Researcher: The target is a bacterial helix-turn-helix type 11 domain-containing protein, possibly just one domain of it: MELESSEKSSEKIQSLMRRNPLATIQEMATDLGVSTRAIEKQIAKLKEAGQITRIGPDKGGHWKVMASPKKI

The starting binder is a nanobody: QVQLQESGGGLVQPGGSLRLSCAASGRSSSIYRDGWFRQAPGKGREFVASIGSITGTTDYTDSVKGRFTISRDNAKNTMYLQMNNLKPEDTATYYCARYDTGALPFSASKYDHWGQGTQVTVSS

How does it sit on the target?

Modeller: The structures, like every gain, loss or neutral effect described here, are computational estimates rather than measurements. Numbering runs sequentially along each chain, without an antibody scheme.

The binder's CDR2 gathers around target Asp31, hydrogen bonding to it through the backbones of Ser53, Ile54 and Thr55. In CDR1, Ile31 rests against target Asn20 and Glu27, while Arg33 lies over target Thr30 and Gly33. From CDR3, Tyr99 also meets target Thr30.

Researcher: Taking the best design so far as the parent each time, what do the binder substitutions Y32S and G52Y do together?

Modeller: Predicted affinity falls sharply. In the parent, Tyr32 in CDR1 and Gly52 in CDR2 both graze target Asp31; the variant has no reliable placement. Tyrosine may not fit where glycine sits, but either substitution could be responsible.

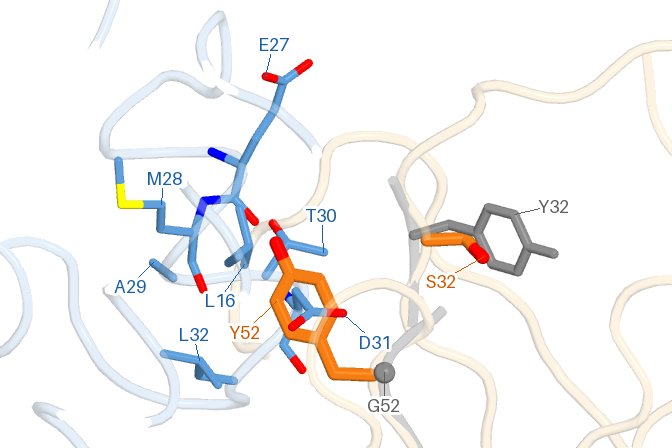
Y32S and G52Y overlaid on the parent's pose near target Thr30 and Asp31, with old side chains gray, new ones orange and target residues blue. Only one of the repeated predictions is pictured each time, with dashes for its possible hydrogen bonds; only those that persist from model to model count as bonds in the text.

Researcher: What about Y32F alone?

Modeller: Predicted affinity is essentially unchanged, and the parent stays. Tyrosine brushes target Thr30 and Asp31, phenylalanine only Thr30, so the hydroxyl appears to contribute little.

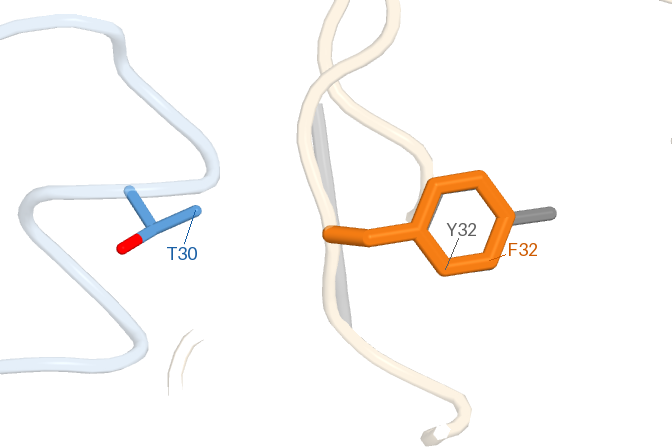
Y32F beside target Thr30.

Researcher: What does S53N with T55Y, both in CDR2, do?

Modeller: It brings a large predicted loss. The parent's Ser53 and Thr55 both hydrogen bond to target Asp31, and Thr55 nestles against target Leu16 and Leu32. The variant cannot be placed with confidence. A bulky ring might crowd that patch, though the pair doesn't separate the two effects.

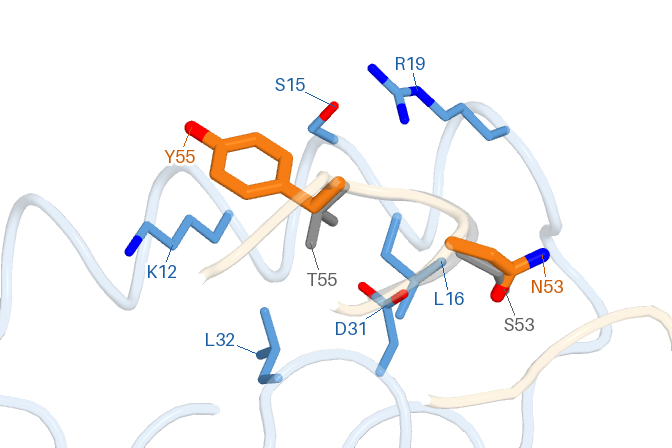
S53N and T55Y near target Leu16, Asp31 and Leu32.

Researcher: And Y32W?

Modeller: That is expected to reduce affinity, so binder Tyr32 is retained. Where tyrosine lightly touches target Thr30 and Asp31, tryptophan only skims Thr30, although binder Ile31 gains contact with target Asp31. The contacts don't explain the loss; perhaps the larger ring sits awkwardly within CDR1.

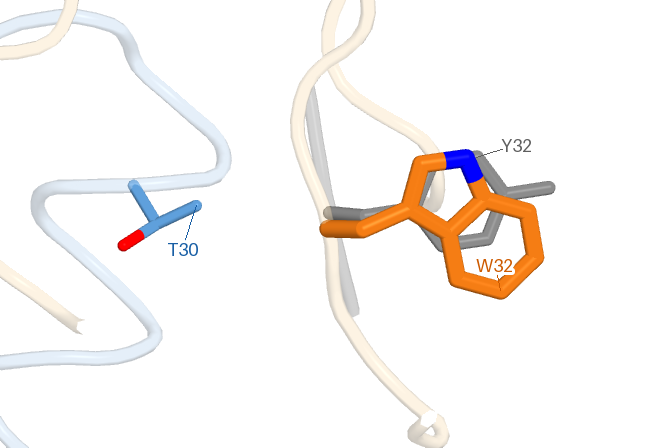
Y32W beside target Thr30.

Researcher: What happens with A103G in CDR3?

Modeller: Predicted affinity rises, and this becomes the parent. Ala103 has no lasting target contact, whereas Gly103 forms a backbone-to-backbone hydrogen bond with target Val34. Binder Leu104 also settles against that valine, and the backbone of binder Asp100 bonds to target Thr30. Glycine's conformational freedom probably lets the loop lie closer.

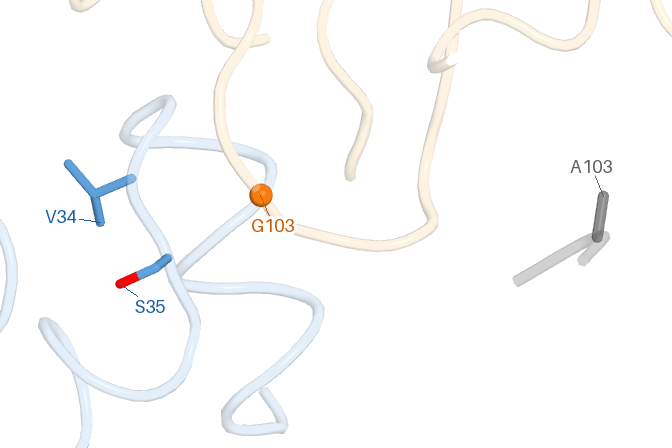
A103G near target Val34 and Ser35, with the old binder overlaid on the new pose.

Researcher: How about S53I with D100I?

Modeller: By the model, this variant is much less likely to bind. The original residues make backbone hydrogen bonds to target Asp31 and Thr30 respectively; with the isoleucines, no convincing pose emerges. Branched hydrophobic side chains might disturb either loop.

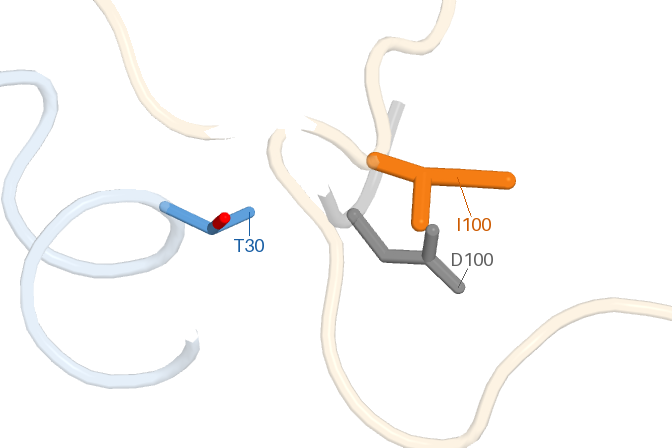
D100I beside target Thr30.

Researcher: And G103D with L104I?

Modeller: The predicted loss is large. Both positions let go of target Val34, and binder Asp100 loses its bond to target Thr30. That fits a need for glycine's flexibility, although the isoleucine could contribute.

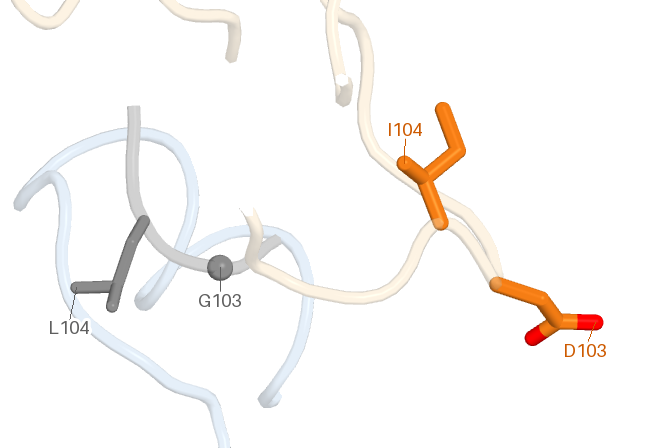
G103D and L104I, with the old binder overlaid on the new pose and no target residue close enough to draw.

Researcher: What does S53N do by itself?

Modeller: It gives a predicted gain and is carried forward. Asn53 keeps serine's backbone bond to target Asp31, while binder Tyr99 and Leu104 lose their packing, so the contacts leave the gain unexplained. It does suggest that T55Y, alone or in combination, causes the earlier pair's loss.

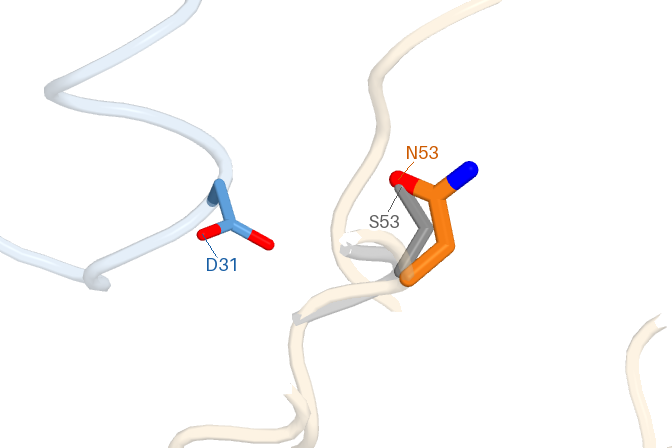
S53N beside target Asp31.

Researcher: What about I31K in CDR1?

Modeller: Predicted affinity drops steeply. The parent's Ile31 lies against target Asn20, Glu27 and Asp31, but the lysine variant finds no dependable pose. Despite the acidic neighbours, a positive charge apparently cannot replace isoleucine's compact fit.

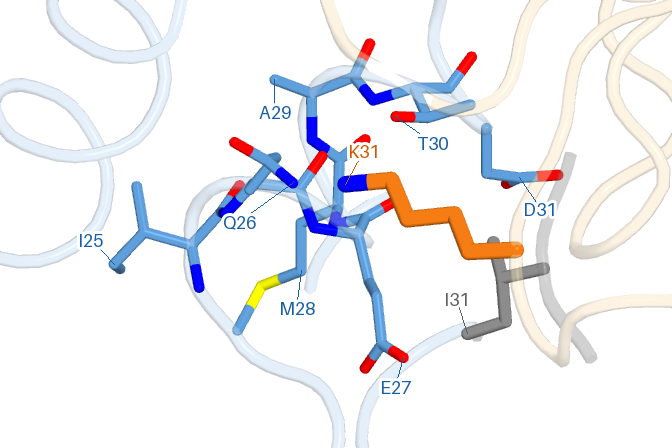
I31K overlaid on the parent's pose near target Glu27 and Asp31.

Researcher: And D100T in CDR3?

Modeller: Predicted affinity holds about level, so the parent stays. Threonine preserves the bond to target Thr30, and binder Tyr99 regains its packing there. Because the bond uses the binder's backbone, aspartate's charge seems dispensable.

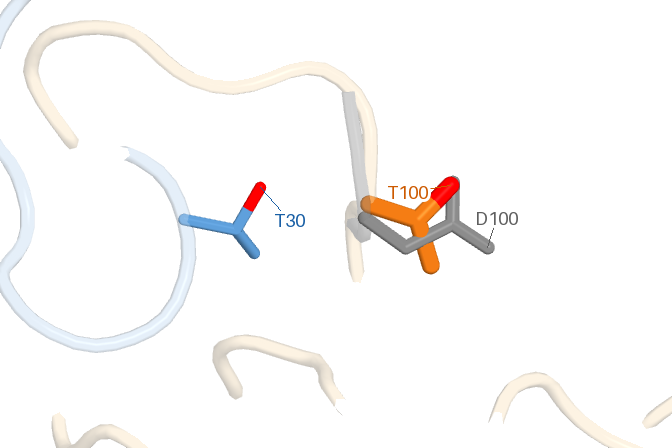
D100T beside target Thr30.

Researcher: Further along CDR3, what does D112H do?

Modeller: The predicted effect is neutral, and it isn't kept. Neither residue has a persistent contact with the target, which is probably why the change matters so little.

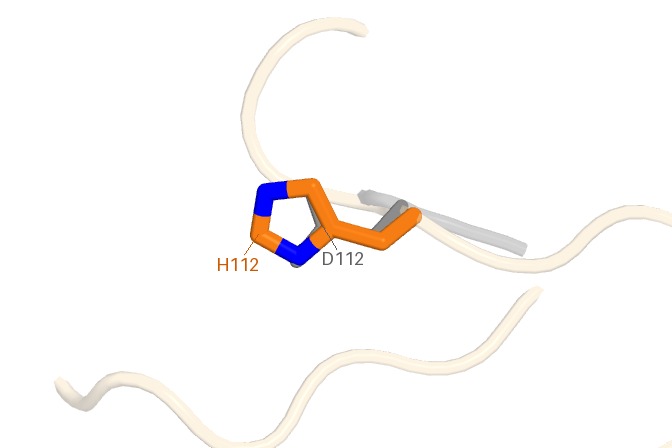
D112H, with no target residue near enough to show.

Researcher: How does R33T with T101N fare?

Modeller: It is expected to reduce affinity greatly. Binder Arg33 covers target Thr30 and Gly33 and hydrogen bonds to the backbone of target Asp31, while binder Thr101 merely brushes target Gln26 and Thr30. The variant has no trustworthy pose. Losing arginine's reach is a plausible cause, but is not isolated here.

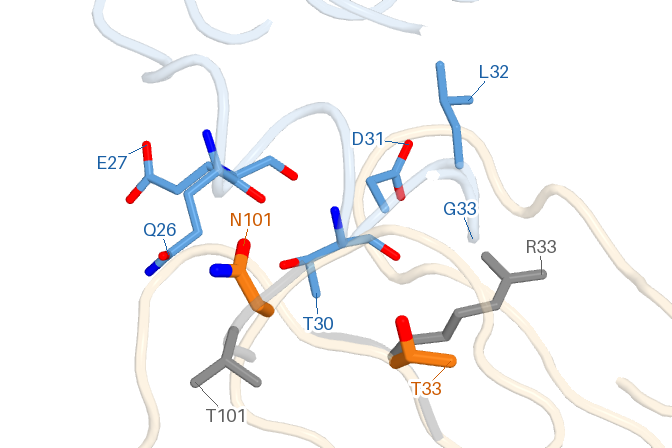
R33T and T101N overlaid on the parent's pose near target Gln26, Thr30, Asp31 and Gly33.

Researcher: What about G103R?

Modeller: Predicted affinity falls a long way. Glycine's bond to target Val34 disappears, and arginine only grazes target Thr30. Binder Asp100 loses its bond to that threonine, and binder Thr57 its packing against target Lys12. With alanine and aspartate also missing the valine, this position seems to need glycine.

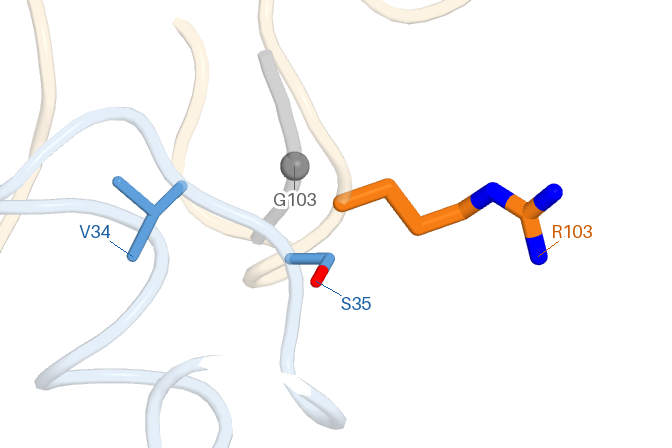
G103R near target Val34 and Ser35.

Researcher: And Y99Q with T101H, also in CDR3?

Modeller: By the model, binding is far less likely. In this parent, Tyr99 lightly touches target Thr30 and Gly33, and Thr101 target Gln26 and Thr30, yet the variant cannot be positioned reliably. Such faint contacts don't account for the loss; either residue might support the loop's shape.

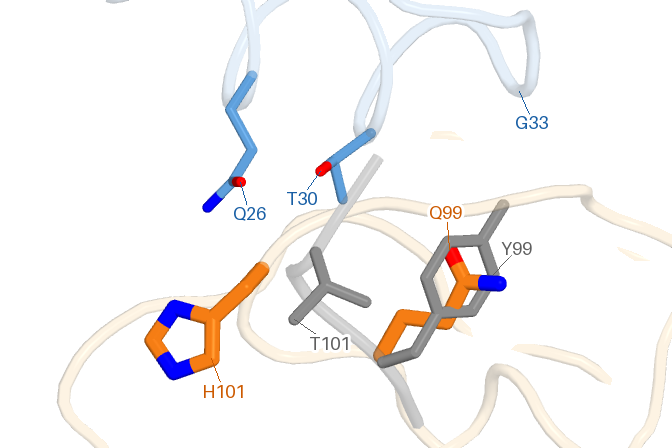
Y99Q and T101H overlaid on the parent's pose near target Gln26, Thr30 and Gly33.

Researcher: What does R33K do?

Modeller: It produces a large predicted loss, with no credible pose. Lysine keeps the charge but lacks the flat guanidinium group and its several hydrogen bond donors. Arginine's shape probably matters for lying over target Thr30 and Gly33 while reaching the backbone of target Asp31.

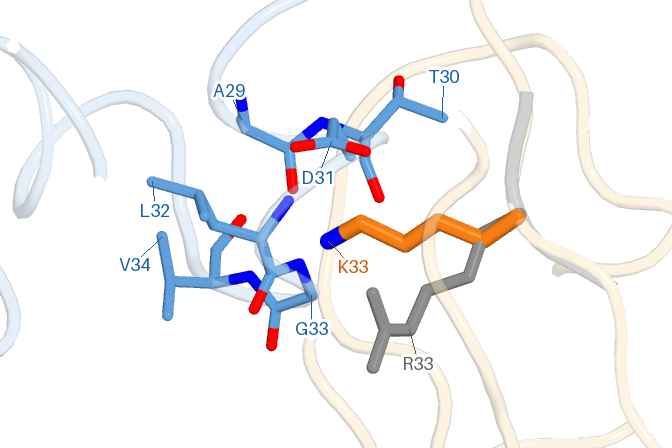
R33K overlaid on the parent's pose near target Thr30, Asp31 and Gly33.

Researcher: And I31L?

Modeller: Predicted affinity falls markedly. Leucine retains target Glu27 and Asp31 but trades target Asn20 for Leu16. Binder Tyr99 and Leu104 recover their packing without rescuing the variant. Since leucine and isoleucine are isomers, the position of the branch seems to matter beyond hydrophobicity alone.

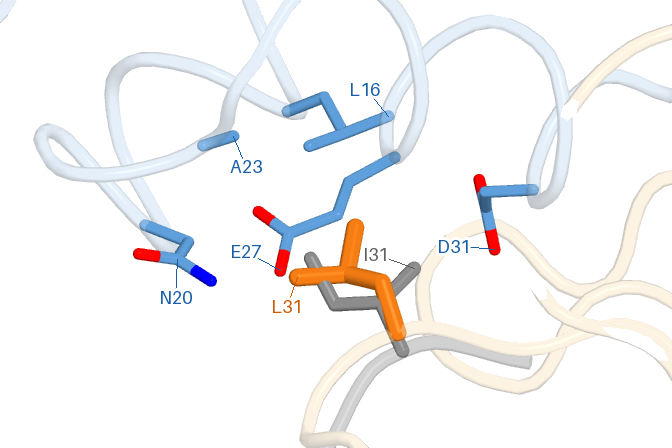
I31L among target Leu16, Asn20, Glu27 and Asp31.

Researcher: How about G52H in CDR2?

Modeller: This variant is much less likely to bind, by the model. Gly52 just reaches target Asp31, and histidine leaves no well-defined pose. As with the earlier tyrosine, there may be no room for a ring beside CDR2's backbone hydrogen bonds.

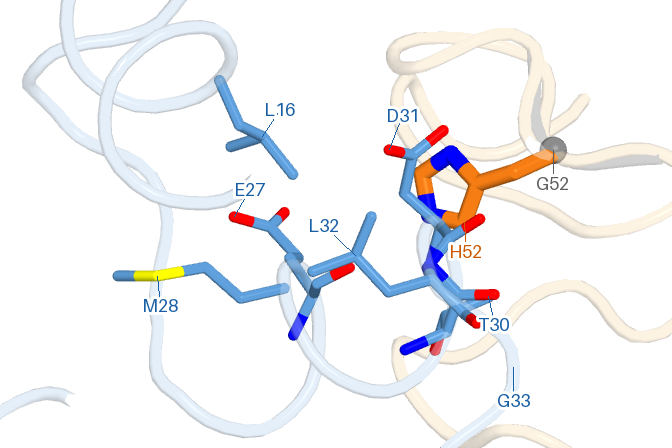
G52H overlaid on the parent's pose near target Thr30, Asp31 and Leu32.

Researcher: What about T55I with D100T?

Modeller: The pair is expected to enhance affinity and becomes the parent. Ile55 gives up threonine's side-chain hydrogen bond to target Asp31 but keeps the backbone one, and extends its packing from target Leu16, Asp31 and Leu32 to include Ser15 and Arg19. Binder Thr100 maintains the backbone bond to target Thr30, where binder Tyr99 packs again, while binder Thr57 leaves target Leu32.

Since D100T alone is neutral on the same parent, T55I probably supplies the gain, its hydrocarbon side chain suiting the target's two leucines.

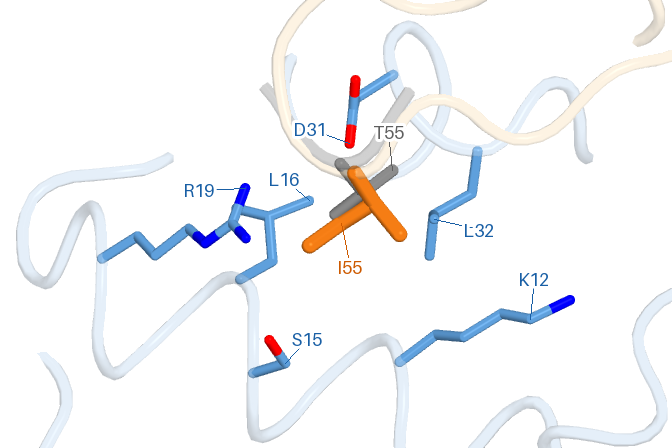
T55I among target Ser15, Leu16, Arg19, Asp31 and Leu32.

Researcher: And I55S?

Modeller: Predicted affinity falls, so Ile55 stays. Serine bonds to target Asp31 through both backbone and side chain but loses isoleucine's packing. Covering this patch appears to be worth more than the added hydrogen bond.

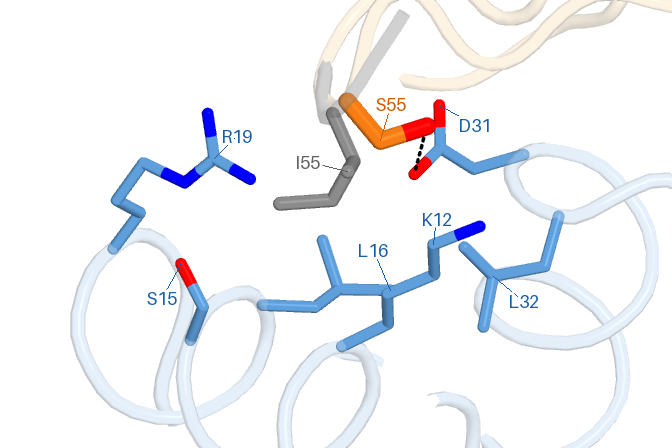
I55S among target Ser15, Leu16, Arg19, Asp31 and Leu32.

Researcher: Which design is best overall?

Modeller: The one carrying S53N, T55I, D100T and A103G, with a confidently modelled interface and a large predicted gain over the start: QVQLQESGGGLVQPGGSLRLSCAASGRSSSIYRDGWFRQAPGKGREFVASIGNIIGTTDYTDSVKGRFTISRDNAKNTMYLQMNNLKPEDTATYYCARYTTGGLPFSASKYDHWGQGTQVTVSS

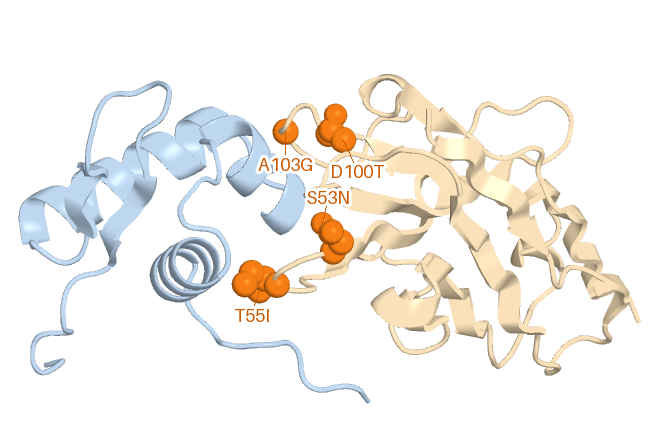
The final complex, with the target pale blue, the binder pale orange and side chains that differ from the start as orange spheres.

Researcher: What does this target want from a binder?

Modeller: The predictions favor backbone hydrogen bonds from two loops: binder residues 53 to 55 around target Asp31, Thr100 and Gly102 to target Thr30, and Gly103 to target Val34. On the binder, they prefer asparagine at 53 and glycine at 103, while 100 accepts aspartate or threonine.

For side-chain contacts, they favor binder Ile55 against target Leu16 and Leu32, Ile31 against target Asn20 and Glu27, and Arg33 across target Thr30 and Gly33. They argue against rings at binder position 52, tryptophan at 32, and serine or probably tyrosine at 55. Even conservative substitutions such as I31L and R33K carry large predicted losses, suggesting that these sites need a particular shape as well as suitable chemistry.